Side-chain requirements for a nanobody against a Planctomycetaceae histidine kinase

A surface that mixes aromatic rings with charged and polar groups poses a chemical problem: a binder must cover the rings without stripping water from polar groups that it cannot pair. The site studied here, formed largely of loops and helices on a histidine kinase from a Planctomycetaceae bacterium, was such a surface. All structures were computed, as was every verdict on whether a substitution helped or harmed binding; none was measured.

Target sequence: MSENLRFFTSRKHPVWAPIDIAEVVQESLKRVRAYQARRNVHVRCDPLTSVFAYGDQEWITMAVTNLLENAIEHTPSESHYRVTVDVDSRKTRVLVEDQGPGITPGSEYQIFKPFYTTQPGATGLGLANVRRVIEIHGGGIQVANMEHGGALFILKLPRIQAQQAA

Starting nanobody: QVQLQESGGGLVQAGGSLRLSCAGSGRTLSTFVLAWFRQAPGKEREFVSSISWDGSFTVYRDSVKGRFTIARDNAANAVYLQMNSLKPEDTAVYYCAAFDPSTFGLYWGQGTQVTVSS

Predicted starting complex, target first:
Amino acid sequence: MSENLRFFTSRKHPVWAPIDIAEVVQESLKRVRAYQARRNVHVRCDPLTSVFAYGDQEWITMAVTNLLENAIEHTPSESHYRVTVDVDSRKTRVLVEDQGPGITPGSEYQIFKPFYTTQPGATGLGLANVRRVIEIHGGGIQVANMEHGGALFILKLPRIQAQQAA
Amino acid sequence: QVQLQESGGGLVQAGGSLRLSCAGSGRTLSTFVLAWFRQAPGKEREFVSSISWDGSFTVYRDSVKGRFTIARDNAANAVYLQMNSLKPEDTAVYYCAAFDPSTFGLYWGQGTQVTVSS
């Protein structure tokens, strides 16, 4: 029986608009609040400054939500994950740091393939969905292990310049 | 809509082999990523193996690597799991899964029981 993901079946194509990534992150944090509580995991998120991208707000919010769910799943109980929004020269970025075991060296590519999971009860589709959504929006996602442990996920979207954000 | 039906399960002695089949209907599976999962009594459902839409990339959980082989046959609209050197810890209900990357649709079969006796 299909467990159908309604995430994209009600919309076959993105509805493109200027979107504020700070609002996306705030909404995604609201969506994961119950899961955070069940796992007794905390978020650290510095005050968010508006940063703009062009895309479908709901699609990108679901992608960020999936990324946060991944961080909550891998962060030990009573510990925290961190969310940061910043810019580099060409991209708006959402950075998510967890306190988990990190990723197996050499698997940086495979963790984004559908069904790739070692977690009981998981389908392994969350990161594949993130990658697909972000690539449709002209962006990318990558992962690295942090020196102090845990993984850092970097979600990148093309910036809207101030003259394009209108 | 996609419907998936597994078959080929049964009782087998340790060291034996089984071949599971999963037939799709309603839509062709030729663009889907296909996978097998399993669930032992009292445990969470766990990933076993997956195969990309064109068959070029396969993934196996470590505990089955070298013993299980996933294959797809798009003309038959089916995916298979050849299970060799079976162990009692392979005892589970095996589920077929199909993921459509274009719509993000995920579909599950009803499961087929595999029991490996020592």

Residues were numbered sequentially, not by an antibody scheme. Each trial altered the binder and was compared with the parent, the best design to that point. The first parent had no reliably predicted position on the target.

Trial 1. Phenylalanine 57 in CDR2 and phenylalanine 104 in CDR3, neither with assignable contacts, were both changed to tyrosine. The variant scored below the parent and was set aside. It too lacked a dependable pose, so the cost of the added hydroxyls had no structural explanation.

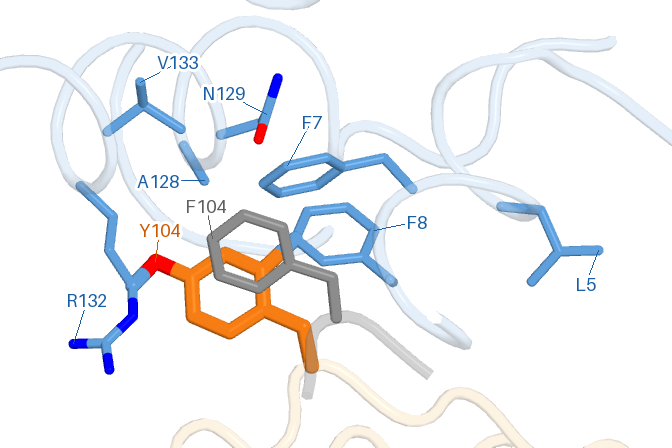
Phenylalanine 104 to tyrosine near target Phe7, Phe8 and Arg132, with the old side chain gray, the new one orange and target residues blue. Each close-up shows one of several predicted models, with close polar atoms joined by dashes; the discussion ignores those that don't recur across predictions.

Trial 2. CDR3, still without known contacts, received three substitutions: threonine 103 to serine, leucine 106 to threonine and tyrosine 107 to isoleucine. Together they were predicted to impair binding and were dropped. The placement remained uncertain, leaving the cause unresolved.

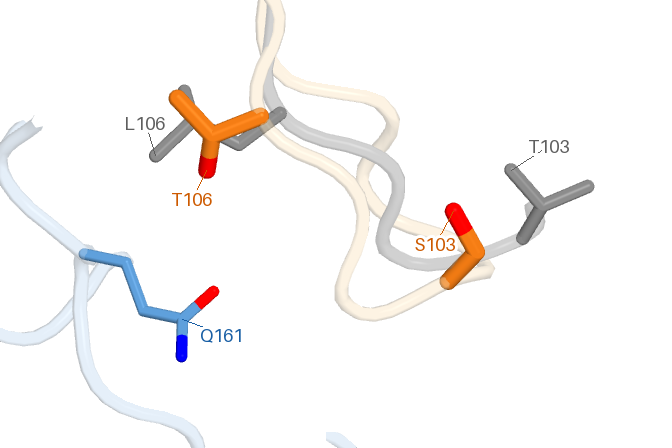
Leucine 106 to threonine and threonine 103 to serine with target Gln161, the old binder overlaid on the new pose.

Trial 3. Valine 33 to tyrosine altered a CDR1 residue that had no established partner. The variant scored far above the parent and replaced it. A credible complex emerged, with Tyr33 lying against target Pro114 and Phe115. The broad ring probably reached proline and phenylalanine surfaces that the short valine could not cover.

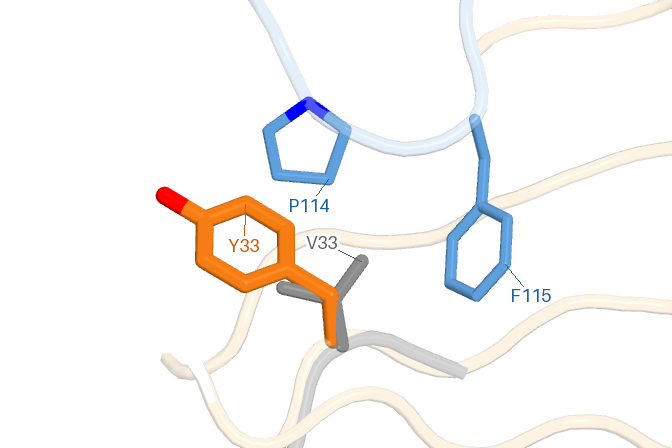
Valine 33 to tyrosine beside target Pro114 and Phe115.

Trial 4. Tyrosine 33 to glycine was combined with proline 101 to tyrosine in CDR3. Tyr33 had rested on target Pro114 and Phe115, while Pro101 only grazed Arg132. The pair was predicted to impair binding severely, and the parent stayed. No reliable pose survived, plausibly because the ring at 33 was gone, although the substitutions were not separated.

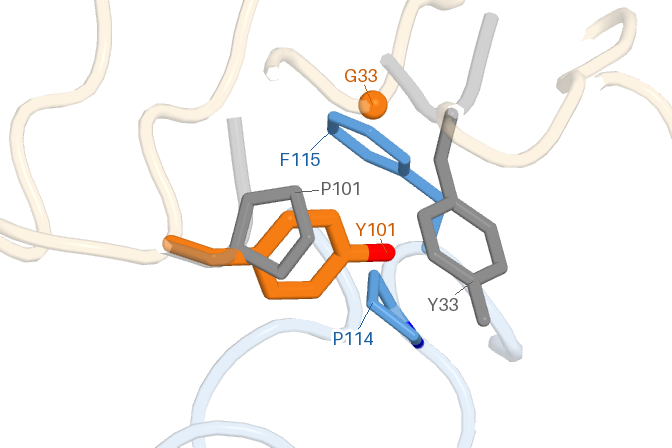
Tyrosine 33 to glycine and proline 101 to tyrosine, shown with target Pro114 and Phe115.

Trial 5. CDR3 was changed by proline 101 to tryptophan, phenylalanine 104 to arginine and leucine 106 to valine. On the target, Pro101 had brushed Arg132; Phe104 had lain among Phe7, Phe8, Trp59, Asn129, Arg132 and Val133; and Leu106 had met Phe115 and Leu125. This design scored above the parent and was carried forward. Trp101 covered target Phe8, Ala128, Asn129 and Arg132, Arg104 lay on Phe8 and hydrogen-bonded to the Thr9 backbone, and Val106 retained Phe115. Elsewhere, binder Phe57 gained target Tyr109 and binder Phe47 lost Thr117. The indole seemed to take over part of the role of Phe104 while arginine added a polar anchor, but the gain belonged to the set.

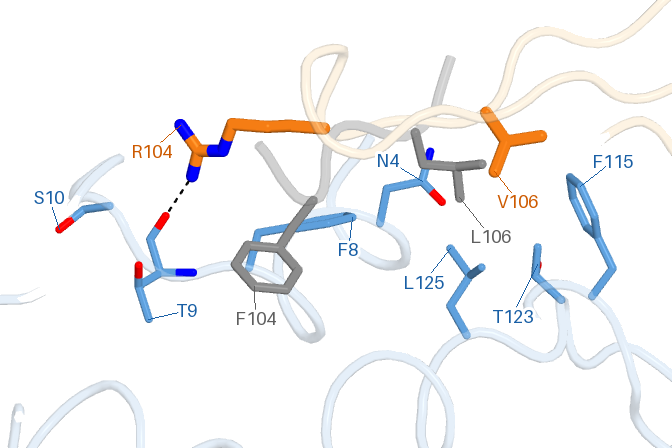
Phenylalanine 104 to arginine and leucine 106 to valine near target Phe8, Thr9, Phe115 and Leu125.

Trial 6. Serine 102, a CDR3 residue without a persistent target contact, became aspartate. The result scored far below the parent and was discarded. Asp102 formed a salt bridge with target Arg132, but the pose shifted: binder Arg104 and Trp108 gained Val133 and Thr123, respectively, while Phe57 lost Tyr109 and Trp101 lost Asn129. The ion pair apparently did not repay the rearrangement and the cost of desolvating a carboxylate.

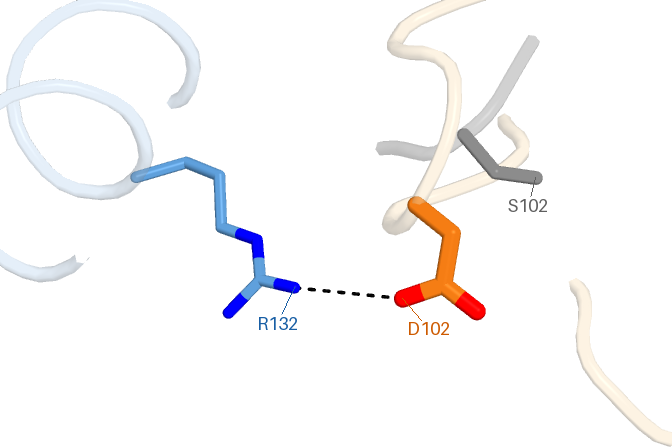
Serine 102 to aspartate with target Arg132, the old binder overlaid on the new pose.

Trial 7. Alanine 98 to valine enlarged a residue at the base of CDR3 that lightly touched target Phe115. A large impairment of binding was predicted, so alanine was kept. The variant could not be placed reliably, suggesting little room for added bulk there.

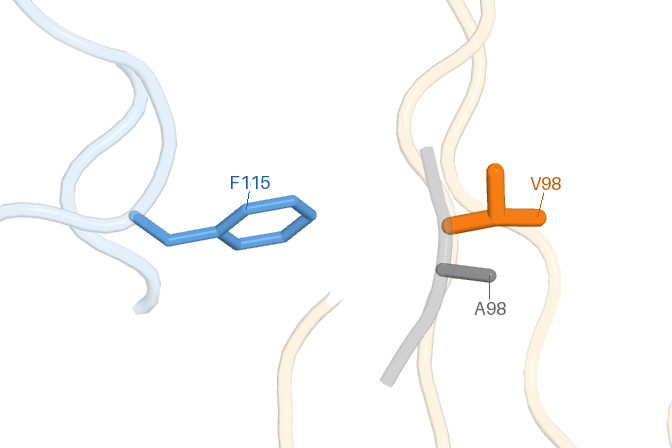
Alanine 98 to valine beside target Phe115.

Trial 8. Leucine 34 to tyrosine in CDR1 accompanied phenylalanine 99 to glutamate and glycine 105 to aspartate in CDR3. Phe99 had packed against target Phe8, Phe115 and Leu125, whereas Leu34 only skimmed Phe115, and Gly105 Asn4 and Phe8. The combination scored far below the parent and was rejected. Its pose was indeterminate. Putting a charge in a hydrophobic cluster was a likely liability, though any of these substitutions could have contributed.

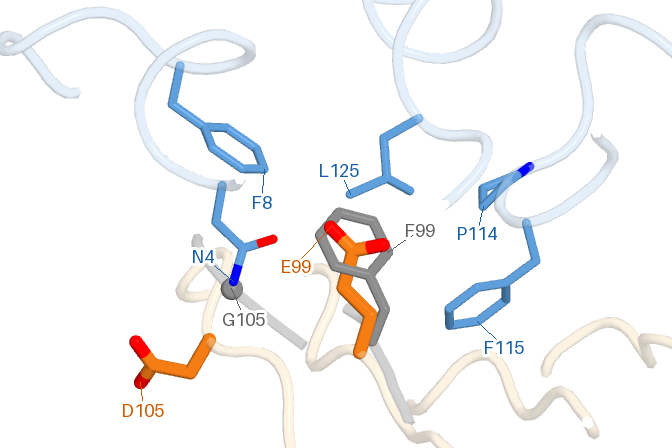
Phenylalanine 99 to glutamate and glycine 105 to aspartate near target Asn4, Phe8, Phe115 and Leu125, overlaid on the parent's pose.

Trial 9. Tyrosine 33 to alanine was paired with arginine 104 to phenylalanine. The tyrosine had covered target Pro114 and Phe115, and the arginine had engaged Phe8 and the Thr9 backbone. Binding was predicted to be greatly impaired, and the parent stood. The pose was again lost. Since Phe104 had been compatible with a defined complex in trial 3, truncating Tyr33 was the likelier cause.

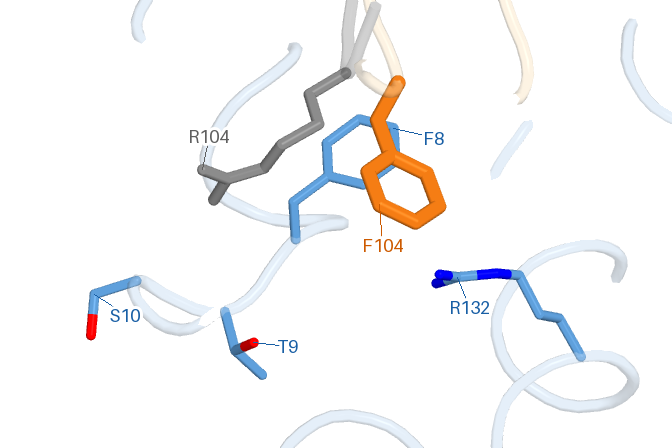
Arginine 104 to phenylalanine near target Phe8, Thr9, Ser10 and Arg132, overlaid on the parent's pose.

Trial 10. Phenylalanine 32 to histidine in CDR1 came with phenylalanine 57 to tyrosine. Phe32 had no steady partner, and Phe57 lay against target Tyr109 and Lys113. The pair was predicted to improve binding, and the variant became the parent. His32 made no lasting contact, Tyr57 kept only Lys113, and binder Ser50 lost its packing on Phe115. The contacts did not explain the gain. Tyr57 had also appeared in the lower-scoring pair of trial 1, so its own contribution remained unknown.

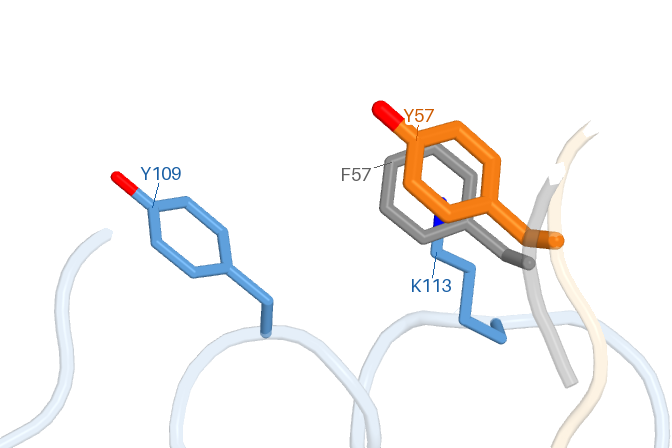
Phenylalanine 57 to tyrosine beside target Tyr109 and Lys113.

Trial 11. Leucine 34, in marginal contact with target Phe115, was changed to tyrosine alone. This variant scored far below the parent and was not retained. Tyr34 still only grazed Phe115, while binder Val59 lost Gln110 and Arg104 lost its hydrogen bond to Thr9. Position 34 usually faces the nanobody core, so the larger ring may have disturbed neighbouring loops, here and in trial 8.

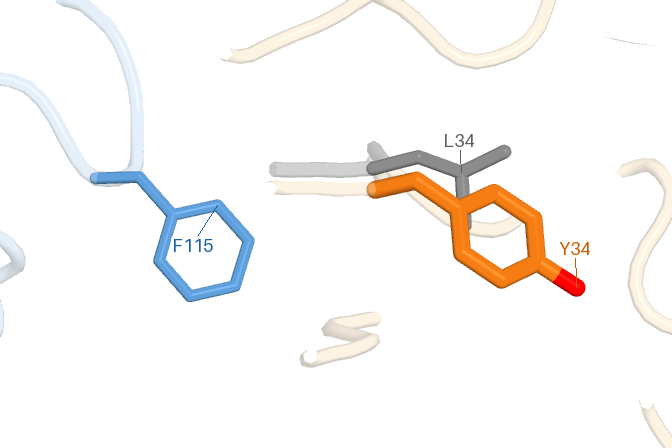
Leucine 34 to tyrosine with target Phe115.

Trial 12. The substitutions were tyrosine 57 to arginine, arginine 104 to aspartate and, in CDR3, tyrosine 107 to leucine. Tyr57 had leaned on target Lys113, Arg104 had contacted Phe8 and bonded to the Thr9 and Arg11 backbone, and Tyr107 had brushed Met1. The set was predicted to impair binding sharply and was abandoned. No trustworthy pose remained. Arginine may have been repelled by Lys113, and aspartate could not donate the same hydrogen bonds, but neither effect was isolated.

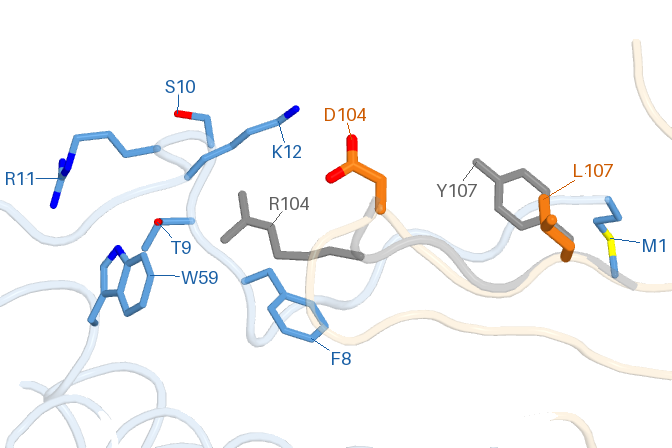
Arginine 104 to aspartate and tyrosine 107 to leucine near target Met1, Phe8, Thr9 and Arg11, overlaid on the parent's pose.

Trial 13. Alanine 98, at the edge of target Phe115, was changed to methionine. The design scored far below the parent, which was kept. As with valine, the pose became uncertain, implying that size rather than branching was the difficulty.

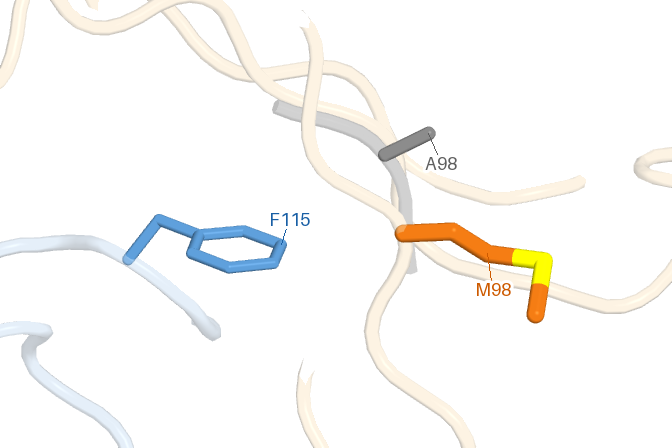
Alanine 98 to methionine beside target Phe115.

Trial 14. Tyrosine 33 to glycine was joined by tryptophan 101 to proline and valine 106 to leucine. On the target, Tyr33 had met Pro114 and Phe115; Trp101 had spanned Phe8, Ala128, Asn129 and Arg132; and Val106 had touched Phe115 and Thr123. A severe impairment of binding was predicted, leaving the parent in place. The complex was no longer well defined. Pro101 and Leu106 had both allowed a pose in trial 3, which again pointed toward Tyr33, although losing the indole may have added to the cost.

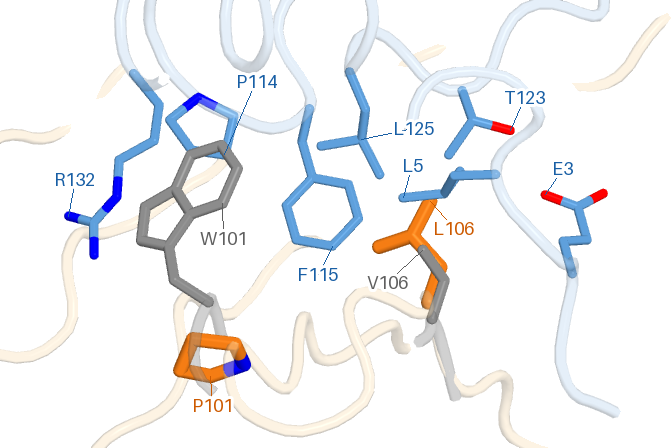
Tryptophan 101 to proline and valine 106 to leucine near target Phe115, Thr123, Leu125 and Arg132, overlaid on the parent's pose.

Trial 15. Alanine 35 to leucine in CDR1 was made with serine 50 to glycine and valine 59 to tyrosine in CDR2. Ala35 had sat against target Phe115, Ser50 had skirted Pro114 and Phe115, and Val59 had contacted Gln110, Lys113 and Tyr116. The variant scored far below the parent and was set aside. It had no dependable pose, perhaps because larger side chains crowded an already close fit.

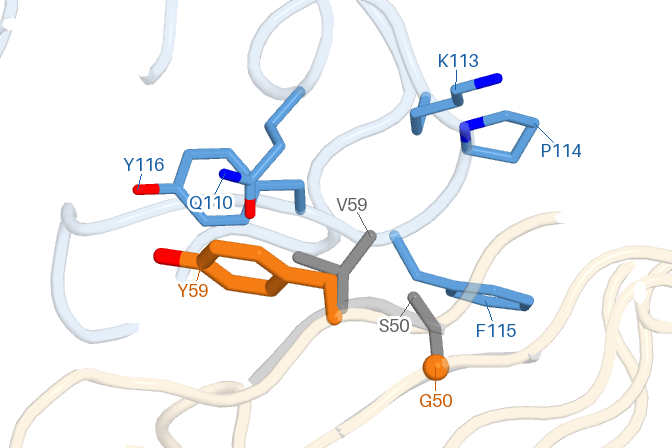
Valine 59 to tyrosine and serine 50 to glycine near target Gln110, Lys113, Phe115 and Tyr116, overlaid on the parent's pose.

The best design was that of trial 10, which scored far above the start and had a confidently predicted interface. It carried His32, Tyr33, Tyr57, Trp101, Arg104 and Val106.

Final nanobody: QVQLQESGGGLVQAGGSLRLSCAGSGRTLSTHYLAWFRQAPGKEREFVSSISWDGSYTVYRDSVKGRFTIARDNAANAVYLQMNSLKPEDTAVYYCAAFDWSTRGVYWGQGTQVTVSS

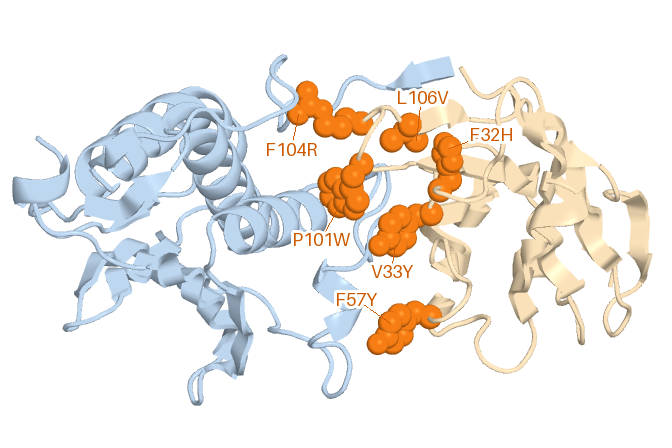
The final complex, with the target pale blue, the binder pale orange and side chains differing from the start as orange spheres.

The predictions favored a binder that enclosed target Phe115 with aromatic residues at 33, 37, 47 and 99 and compact nonpolar ones at 35, 97 and 106. Tyrosine at 33, which also covered Pro114, was the only substitution to bring a gain on its own. Around target Phe8, they favored an indole at 101 reaching Arg132 together with an arginine at 104 bonding to the Thr9 and Arg11 backbone. At the margins, binder Tyr57 and Val59 lay along target Lys113, while framework Arg45 paired with Glu3 and made a backbone hydrogen bond to Gly121, a role that no trial tested. The predictions disfavored extra bulk at 34 or 98 and aspartate at 102, despite its salt bridge. On evidence from combined substitutions only, they also disfavored shrinking 33, enlarging 35 and 59, and placing acidic side chains at 99, 104 or 105.